Substitutions in a nanobody against a Flavobacteriaceae carboxypeptidase regulatory-like domain-containing protein

The target is a carboxypeptidase regulatory-like domain-containing protein from Flavobacteriaceae: MKYLIVFALILLTQCESDNQVICTEQFVYGLNVIVKDAETAEIITDNISVVARDGNYEEELMNIEGFDAFIGAGERPGDYIIEVSSTAYQMFTSELIQVDADECHVIPQVVDIELIPN

The starting nanobody, numbered sequentially rather than by an antibody scheme: QVQLVESGGSLVQPGGSLRLSCAASGRASDINTIGWFRQAPGKEREFVAAIIMSAGITNYADSAKGRFTLSRDNTKNTVYLQMNSLKPDDTAVYYCAALLGPKPTTDPEDYDYWGQGTQVTVSS

Backbone model:
């Protein structure tokens, strides 16, 4: 009885803190934006500009040819507004998109945007 | 170091389906992009499909669009290529490759690690 109680107290007081965090070397894009035509549901990657803003910070998101999305905010947490413009579609402005981070990486956000044709 | 092992290659009739697997180990959690490439006899290695591992964003070569689907398991250690509506022109050795650099690409010369390949044969 007495030794069991002492053993339990020792185990509780020896709980290791979270001072050892091992991070992967992965590079994480905080914003991953899929843009679709609202009428056809087809993915749009051509002839549109996708810009993310966080206060005074501005980034044009990158679409690598053939990928379904525009990507950016690489390892950069922030509160983003996304603006999409083109000649073929009505301008779109998103609500606020919060990109958070843990101790290692941003937490990626996948954002679906539908554009209304002009 | 990253190790990649492909499996699932087989002989199938035109119109058939196959599911290829790419199992990653070692520094698997550091991989930014997994790509599938293929090489038919006498041809250059060509891009088939790729996935950005952090967000699951995909890219497909024109020859694969609408027929092939990339996915990953819950652990993110294995990537699958579901191949439907197979044609004789899809006959090739299929390779998976890992890119540890931050920028996704379809250029095979940019990929850091490669599997040994799995044979897919589409023949009547």
């Amino acid at each position: 009885m007495k030794y069991l109680i002492v053993f339990a107290l020792i185990l509780l007081t020896q709980c290791e803190s979270d001072n050892q965090v091992i991070c992967t070397e992965q590079f994480v894009y905080g914003l991953n934006v899929i843009v679709k035509d609202a009428e056809t549901a087809e993915i749009i990657t051509d002839n549109i500009s996708v810009v993310a803003r966080d206060g005074n910070y501005e980034e044009e998101l990158m679409n690598i040819e053939g990928f379904d999305a525009f990507i950016g905010a690489g390892e950069r947490p922030g509160d983003y507004i996304i603006e999409v413009s083109s000649t073929a579609y009505q301008m779109f402005t998103s609500e606020l998109i919060q990109v958070d981070a843990d101790e290692c990486h941003v937490i990626p956000q996948v954002v679906d945007i539908e554009l209304i044709p002009n | 170091q990253v190790q990649l092992v492909e499996s699932g290659g087989s002989l199938v009739q035109p119109g058939g389906s196959l599911r290829l697997s790419c199992a990653a180990s070692g520094r698997a959690s550091d991989i930014n992009t997994i790509g599938w490439f293929r090489q038919a006899p006498g041809k250059e290695r060509e891009f088939v499909a790729a996935i950005i591992m952090s967000a699951g964003i995909t890219n497909y070569a024109d020859s694969a669009k609408g027929r092939f689907t990339l996915s990953r398991d819950n652990t993110k250690n294995t990537v699958y290529l579901q191949m439907n509506s197979l044609k004789p022109d899809d006959t090739a050795v299929y390779y998976c490759a890992a890119l540890l650099g931050p920028k996704p690409t379809t250029d095979p010369e940019d990929y850091d690690y490669w599997g040994q390949g799995t044979q897919v044969t589409v023949s009547s």

All structures and outcomes here are computed, and none comes from an experiment.

1. The S29I+D30N+I57T+P104I variant, modelled with the target, is seemingly a much weaker binder than the starting design, which remains the parent. In the parent, CDR1 residues Ser29 and Asp30 meet target Thr24 and Glu25. Ile57 in CDR2 rests against target Asn32, Ile34 and Ala69, and Pro104 in CDR3 against target Ile64, Phe67 and Ile71. The variant cannot be placed reliably, and no single substitution can be blamed.

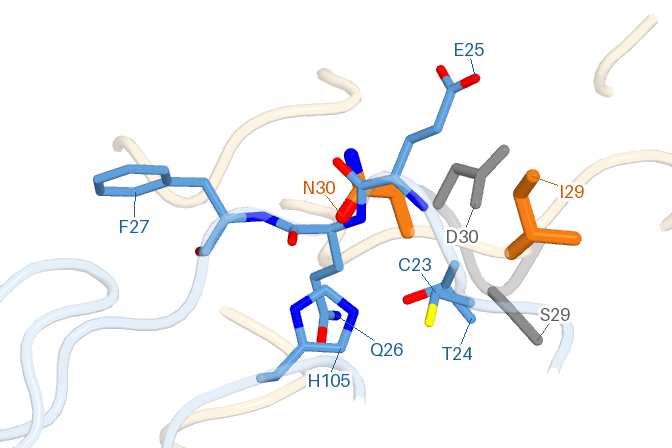
D30N and S29I overlaid on the parent's pose near target Thr24, Glu25 and Gln26, with old side chains gray, new ones orange and target residues blue. Throughout, dashed lines are the polar contacts of just the one model drawn; some don't hold up in repeat predictions, and the text doesn't count them.

2. With S54I, the binder likely ranks far below the parent. Either side chain at this CDR2 position touches target Val28, while binder Ser29 shifts from target Thr24 to Gln26. The bulkier isoleucine may nudge the pose, but the contacts hardly explain so large a drop.

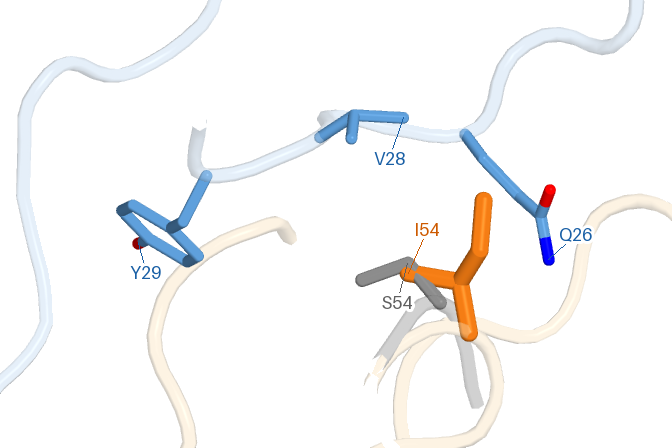
S54I beside target Gln26, Val28 and Tyr29.

3. When it comes to P102R, predicted binding gets better, and this variant becomes the parent. Like proline, the CDR3 arginine lies against target Phe27 and hydrogen bonds through its backbone to target Tyr29, so the contacts leave the gain unexplained.

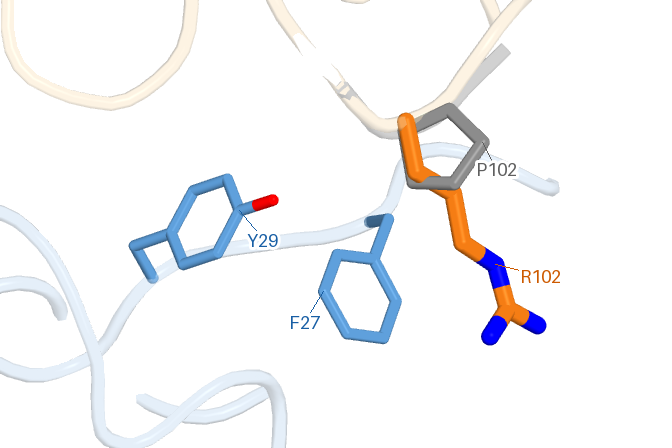
P102R beside target Phe27 and Tyr29.

4. Computed affinity following D30Y turns out much lower. Binder Asp30 sits near the like charge of target Glu25, but also hydrogen bonds to its backbone. Tyrosine keeps the packing without that bond, and the salt bridge from binder Arg27 to Glu25 disappears. These polar links probably outweigh any relief from repulsion.

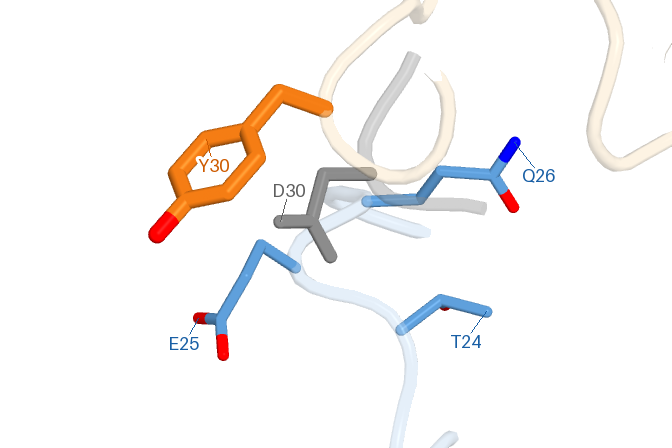
D30Y beside target Thr24, Glu25 and Gln26.

5. Predicted affinity after A50L+I52T+N59F+P104I stands far below the parent's. The original residues, from CDR2 and CDR3, all gather around target Phe67. Reshaping them together may spoil the fit around that ring, though the variant has no dependable pose to inspect.

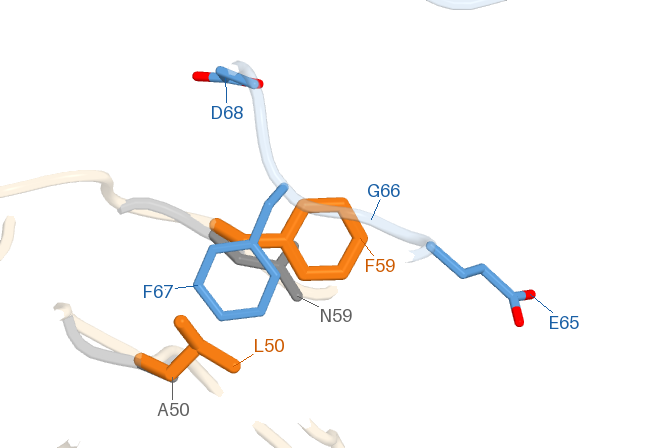
N59F and A50L overlaid on the parent's pose near target Gly66, Phe67 and Asp68.

6. Let's talk about S29L+D30R+I52V+P104Y. It is predicted to hurt binding badly. In the parent, Ser29 and Asp30 hold target Thr24 and Glu25, while Ile52 and Pro104 flank target Phe67. Both patches are altered at once, and the variant's placement is too uncertain to show which suffers.

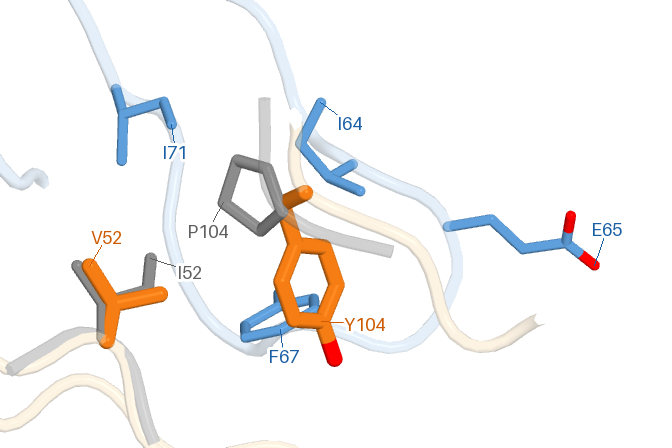
P104Y and I52V overlaid on the parent's pose near target Ile64, Phe67 and Ile71.

7. The modelled S29G+I34V variant is seemingly a stronger binder, and both CDR1 substitutions carry forward. Ser29's packing against target Thr24 gives way to a hydrogen bond from the Gly29 backbone, perhaps helped by glycine's flexibility. Binder position 34 makes no lasting target contact before or after, but could act indirectly, so the credit cannot be assigned.

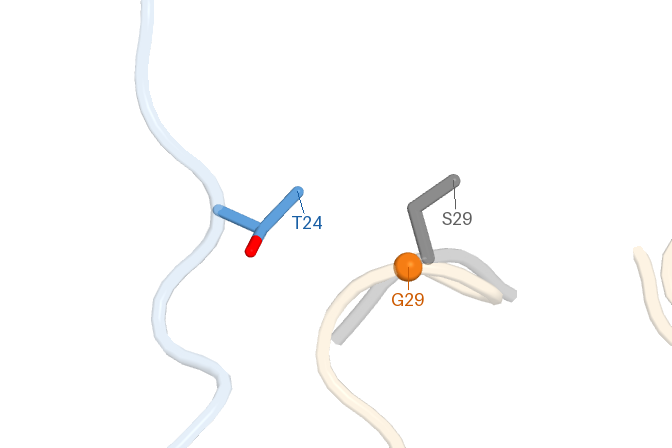
S29G beside target Thr24.

8. With D30S+A50V, the binder is expected to rank far below the parent. Ser30 still hydrogen bonds to target Glu25, but the bond to that residue's backbone is gone. Val50 touches target Phe67 as alanine did. The missing backbone bond echoes D30Y, although crowding by valine could also contribute.

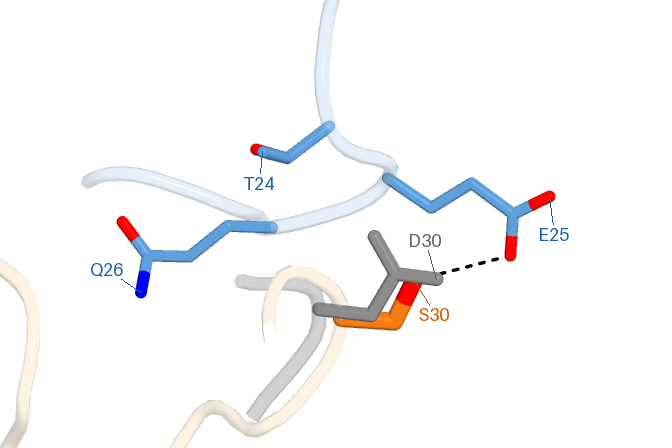
D30S beside target Thr24, Glu25 and Gln26.

9. As for I57L+L100D, modelled binding gets much worse. Leu57 keeps target Asn32 and Ile34 but loses Phe67 and Ala69, which isoleucine reaches in this parent. Position 100 in CDR3 has no persistent target contact either way. Isoleucine's shape may fit better, or the new charge may unsettle CDR3.

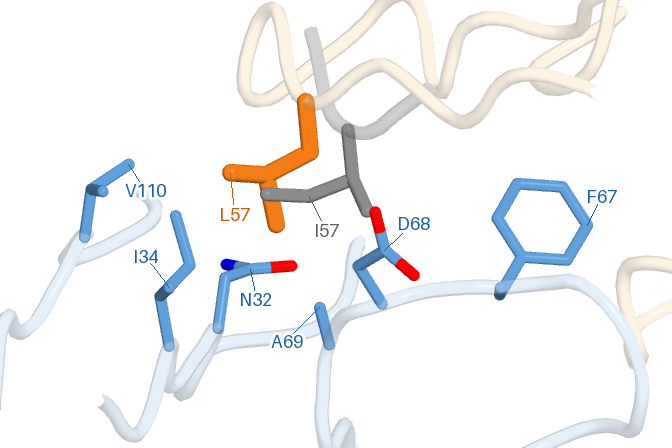
I57L among target Asn32, Ile34, Phe67 and Ala69.

10. Predicted affinity following M53S+A55L turns out lower. In CDR2, position 53 only grazes target Gln26 in both forms. Ala55 touches target Asn32, and leucine adds target Tyr29, Ile71 and Pro108. However, binder Gly29, Ala50 and Ile57 lose their links to target Thr24, Phe67 and Asn32 respectively, suggesting that the added bulk displaces other contacts.

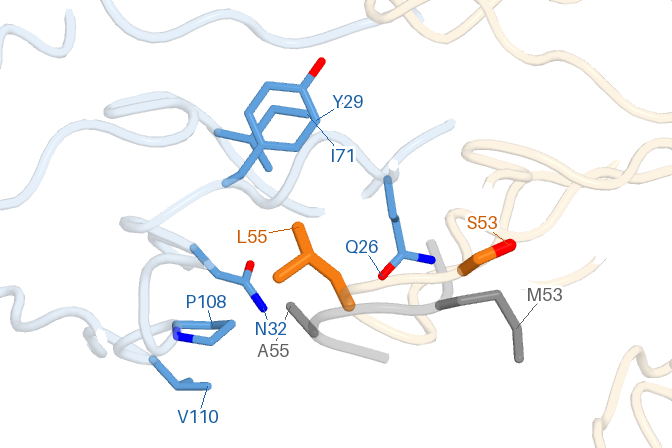
A55L and M53S with target Gln26, Tyr29, Asn32, Ile71 and Pro108.

11. Computed affinity after I31T+M53L+S54P+I57V stands below the parent's. Binder positions 31 and 53 meet target Gln26 as before, and Pro54 adds target Pro108 to the Val28 contact. The shorter Val57 keeps target Asn32 but gives up Ile34, Phe67 and Ala69. That lost hydrophobic packing is a plausible cause, though it is not isolated.

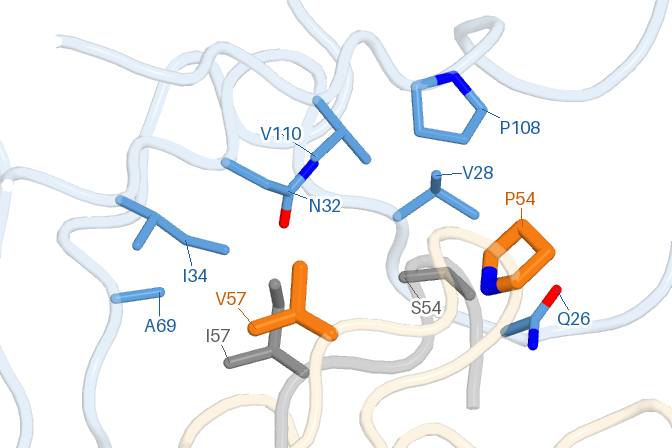
I57V and S54P with target Val28, Asn32, Ile34, Ala69 and Pro108.

12. Consider G101S. It makes no real difference to predicted binding, so the parent keeps glycine. Neither residue at this CDR3 position engages the target consistently, which may be why a small side chain is tolerated.

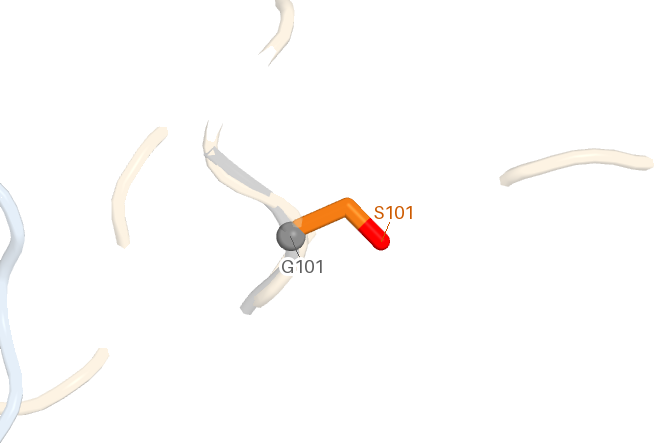
G101S, with no target residue near enough to draw.

13. The G29S+R102L variant, modelled in the complex, appears to be a much weaker binder. Ser29 returns to packing against target Thr24 in place of the backbone hydrogen bond. Leu102 preserves arginine's contacts with target Phe27 and Tyr29. The visible change is at binder position 29, but either substitution could be responsible.

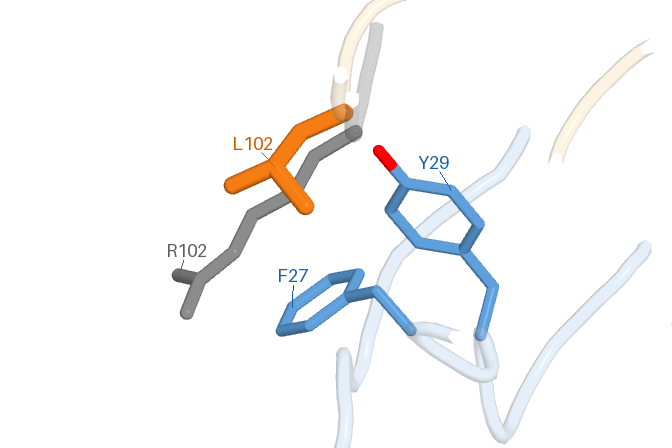
R102L beside target Phe27 and Tyr29.

14. With R102P, the binder likely ranks alongside the parent, which keeps arginine. Proline makes the same contacts with target Phe27 and Tyr29. Elsewhere, binder Asn32 and Pro104 gain packing while Gly29 loses its bond to target Thr24. Arginine's earlier advantage therefore seems to depend on the surrounding sequence.

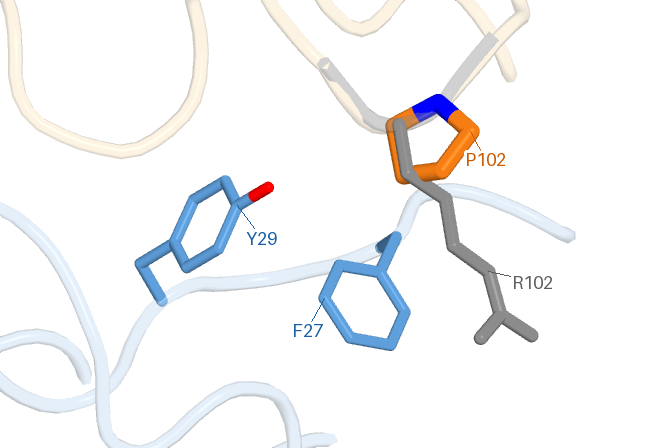
R102P beside target Phe27 and Tyr29.

15. When it comes to N59M+P104M, predicted binding gets far worse. The parent's Asn59 hydrogen bonds to the backbone of target Glu65 and lies against Gly66 and Phe67, while its Pro104 covers target Phe67 and Ile71. Methionine offers neither asparagine's amide nor proline's rigidity, which may be why no convincing pose emerges.

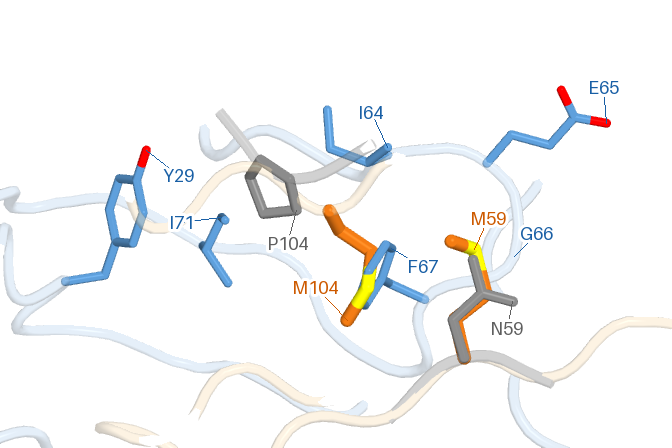
N59M and P104M overlaid on the parent's pose near target Glu65, Gly66, Phe67 and Ile71.

16. Expected affinity following I31K comes out lower. The backbone of this CDR1 residue still hydrogen bonds to target Gln26, and binder Pro104 picks up target Ile64, so the contacts do not account for the loss. Isoleucine may help support the loop itself.

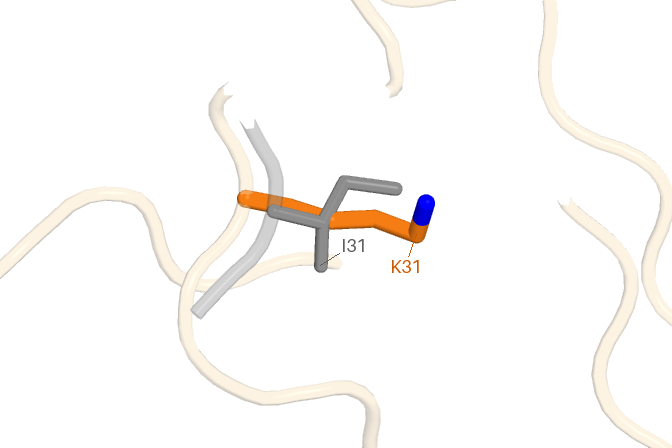
I31K, with no target residue near enough to draw.

17. Predicted affinity after N32F+T33E+K103L+D107K stands above the parent's, and all four substitutions are kept. In CDR1, Phe32 trades a hydrogen bond to the backbone of target Phe27 for packing against target Tyr29, and Glu33 newly reaches target Phe67. In CDR3, Leu103 touches target Met62 where lysine touched Ile64, and position 107 still has no steady contact. Binder Ile57 adds target Asp68, while Gly29 loses its bond to target Thr24. Aromatic and hydrophobic pairing may drive the gain, but no substitution is tested alone.

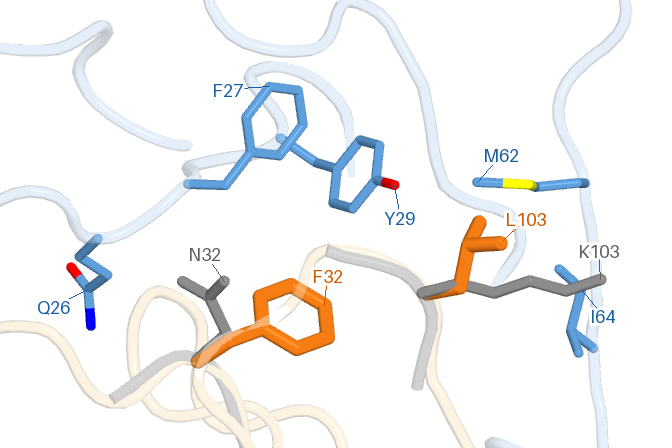
K103L and N32F with target Phe27, Tyr29, Met62 and Ile64.

The best design overall carries S29G+N32F+T33E+I34V+P102R+K103L+D107K. It has a confidently modelled interface and is predicted to bind far better than the start.

Its sequence: QVQLVESGGSLVQPGGSLRLSCAASGRAGDIFEVGWFRQAPGKEREFVAAIIMSAGITNYADSAKGRFTLSRDNTKNTVYLQMNSLKPDDTAVYYCAALLGRLPTTKPEDYDYWGQGTQVTVSS

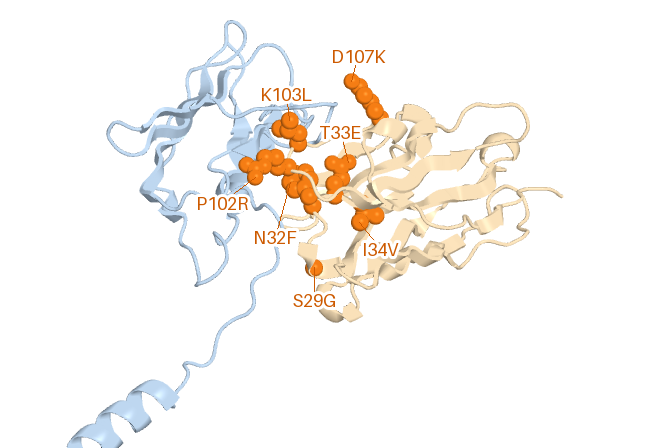
The final complex, with the target pale blue, the binder pale orange and side chains that differ from the start as orange spheres.

The predictions favor a binder that holds two mostly loop regions of the target. Around target Phe67, they favor a small Ala50, branched hydrophobic Ile52 and Ile57, a hydrogen-bonding Asn59 and a rigid Pro104, with binder Thr58 bonding to target Asp68. Along target Glu25 to Tyr29, they favor Arg27 for its salt bridge, Asp30 for its bond to the target backbone, a hydrophobic Ile31 and a small Ser54. Binder position 102 bonds through its backbone and, in the later parent, accepts arginine or proline. Gly29 with Val34 is favored as a pair, and Phe32, Glu33, Leu103 and Lys107 as a set.

The predictions discourage replacing binder Asp30 just to remove a like charge, putting lysine at 31 or adding bulk at 54 or 55. Every variant that alters binder Ile57 or Pro104 also fares worse, though these changes, like the one at 55, always come with others. Extra contacts at one position are no sign of better predicted binding when established ones are lost in exchange.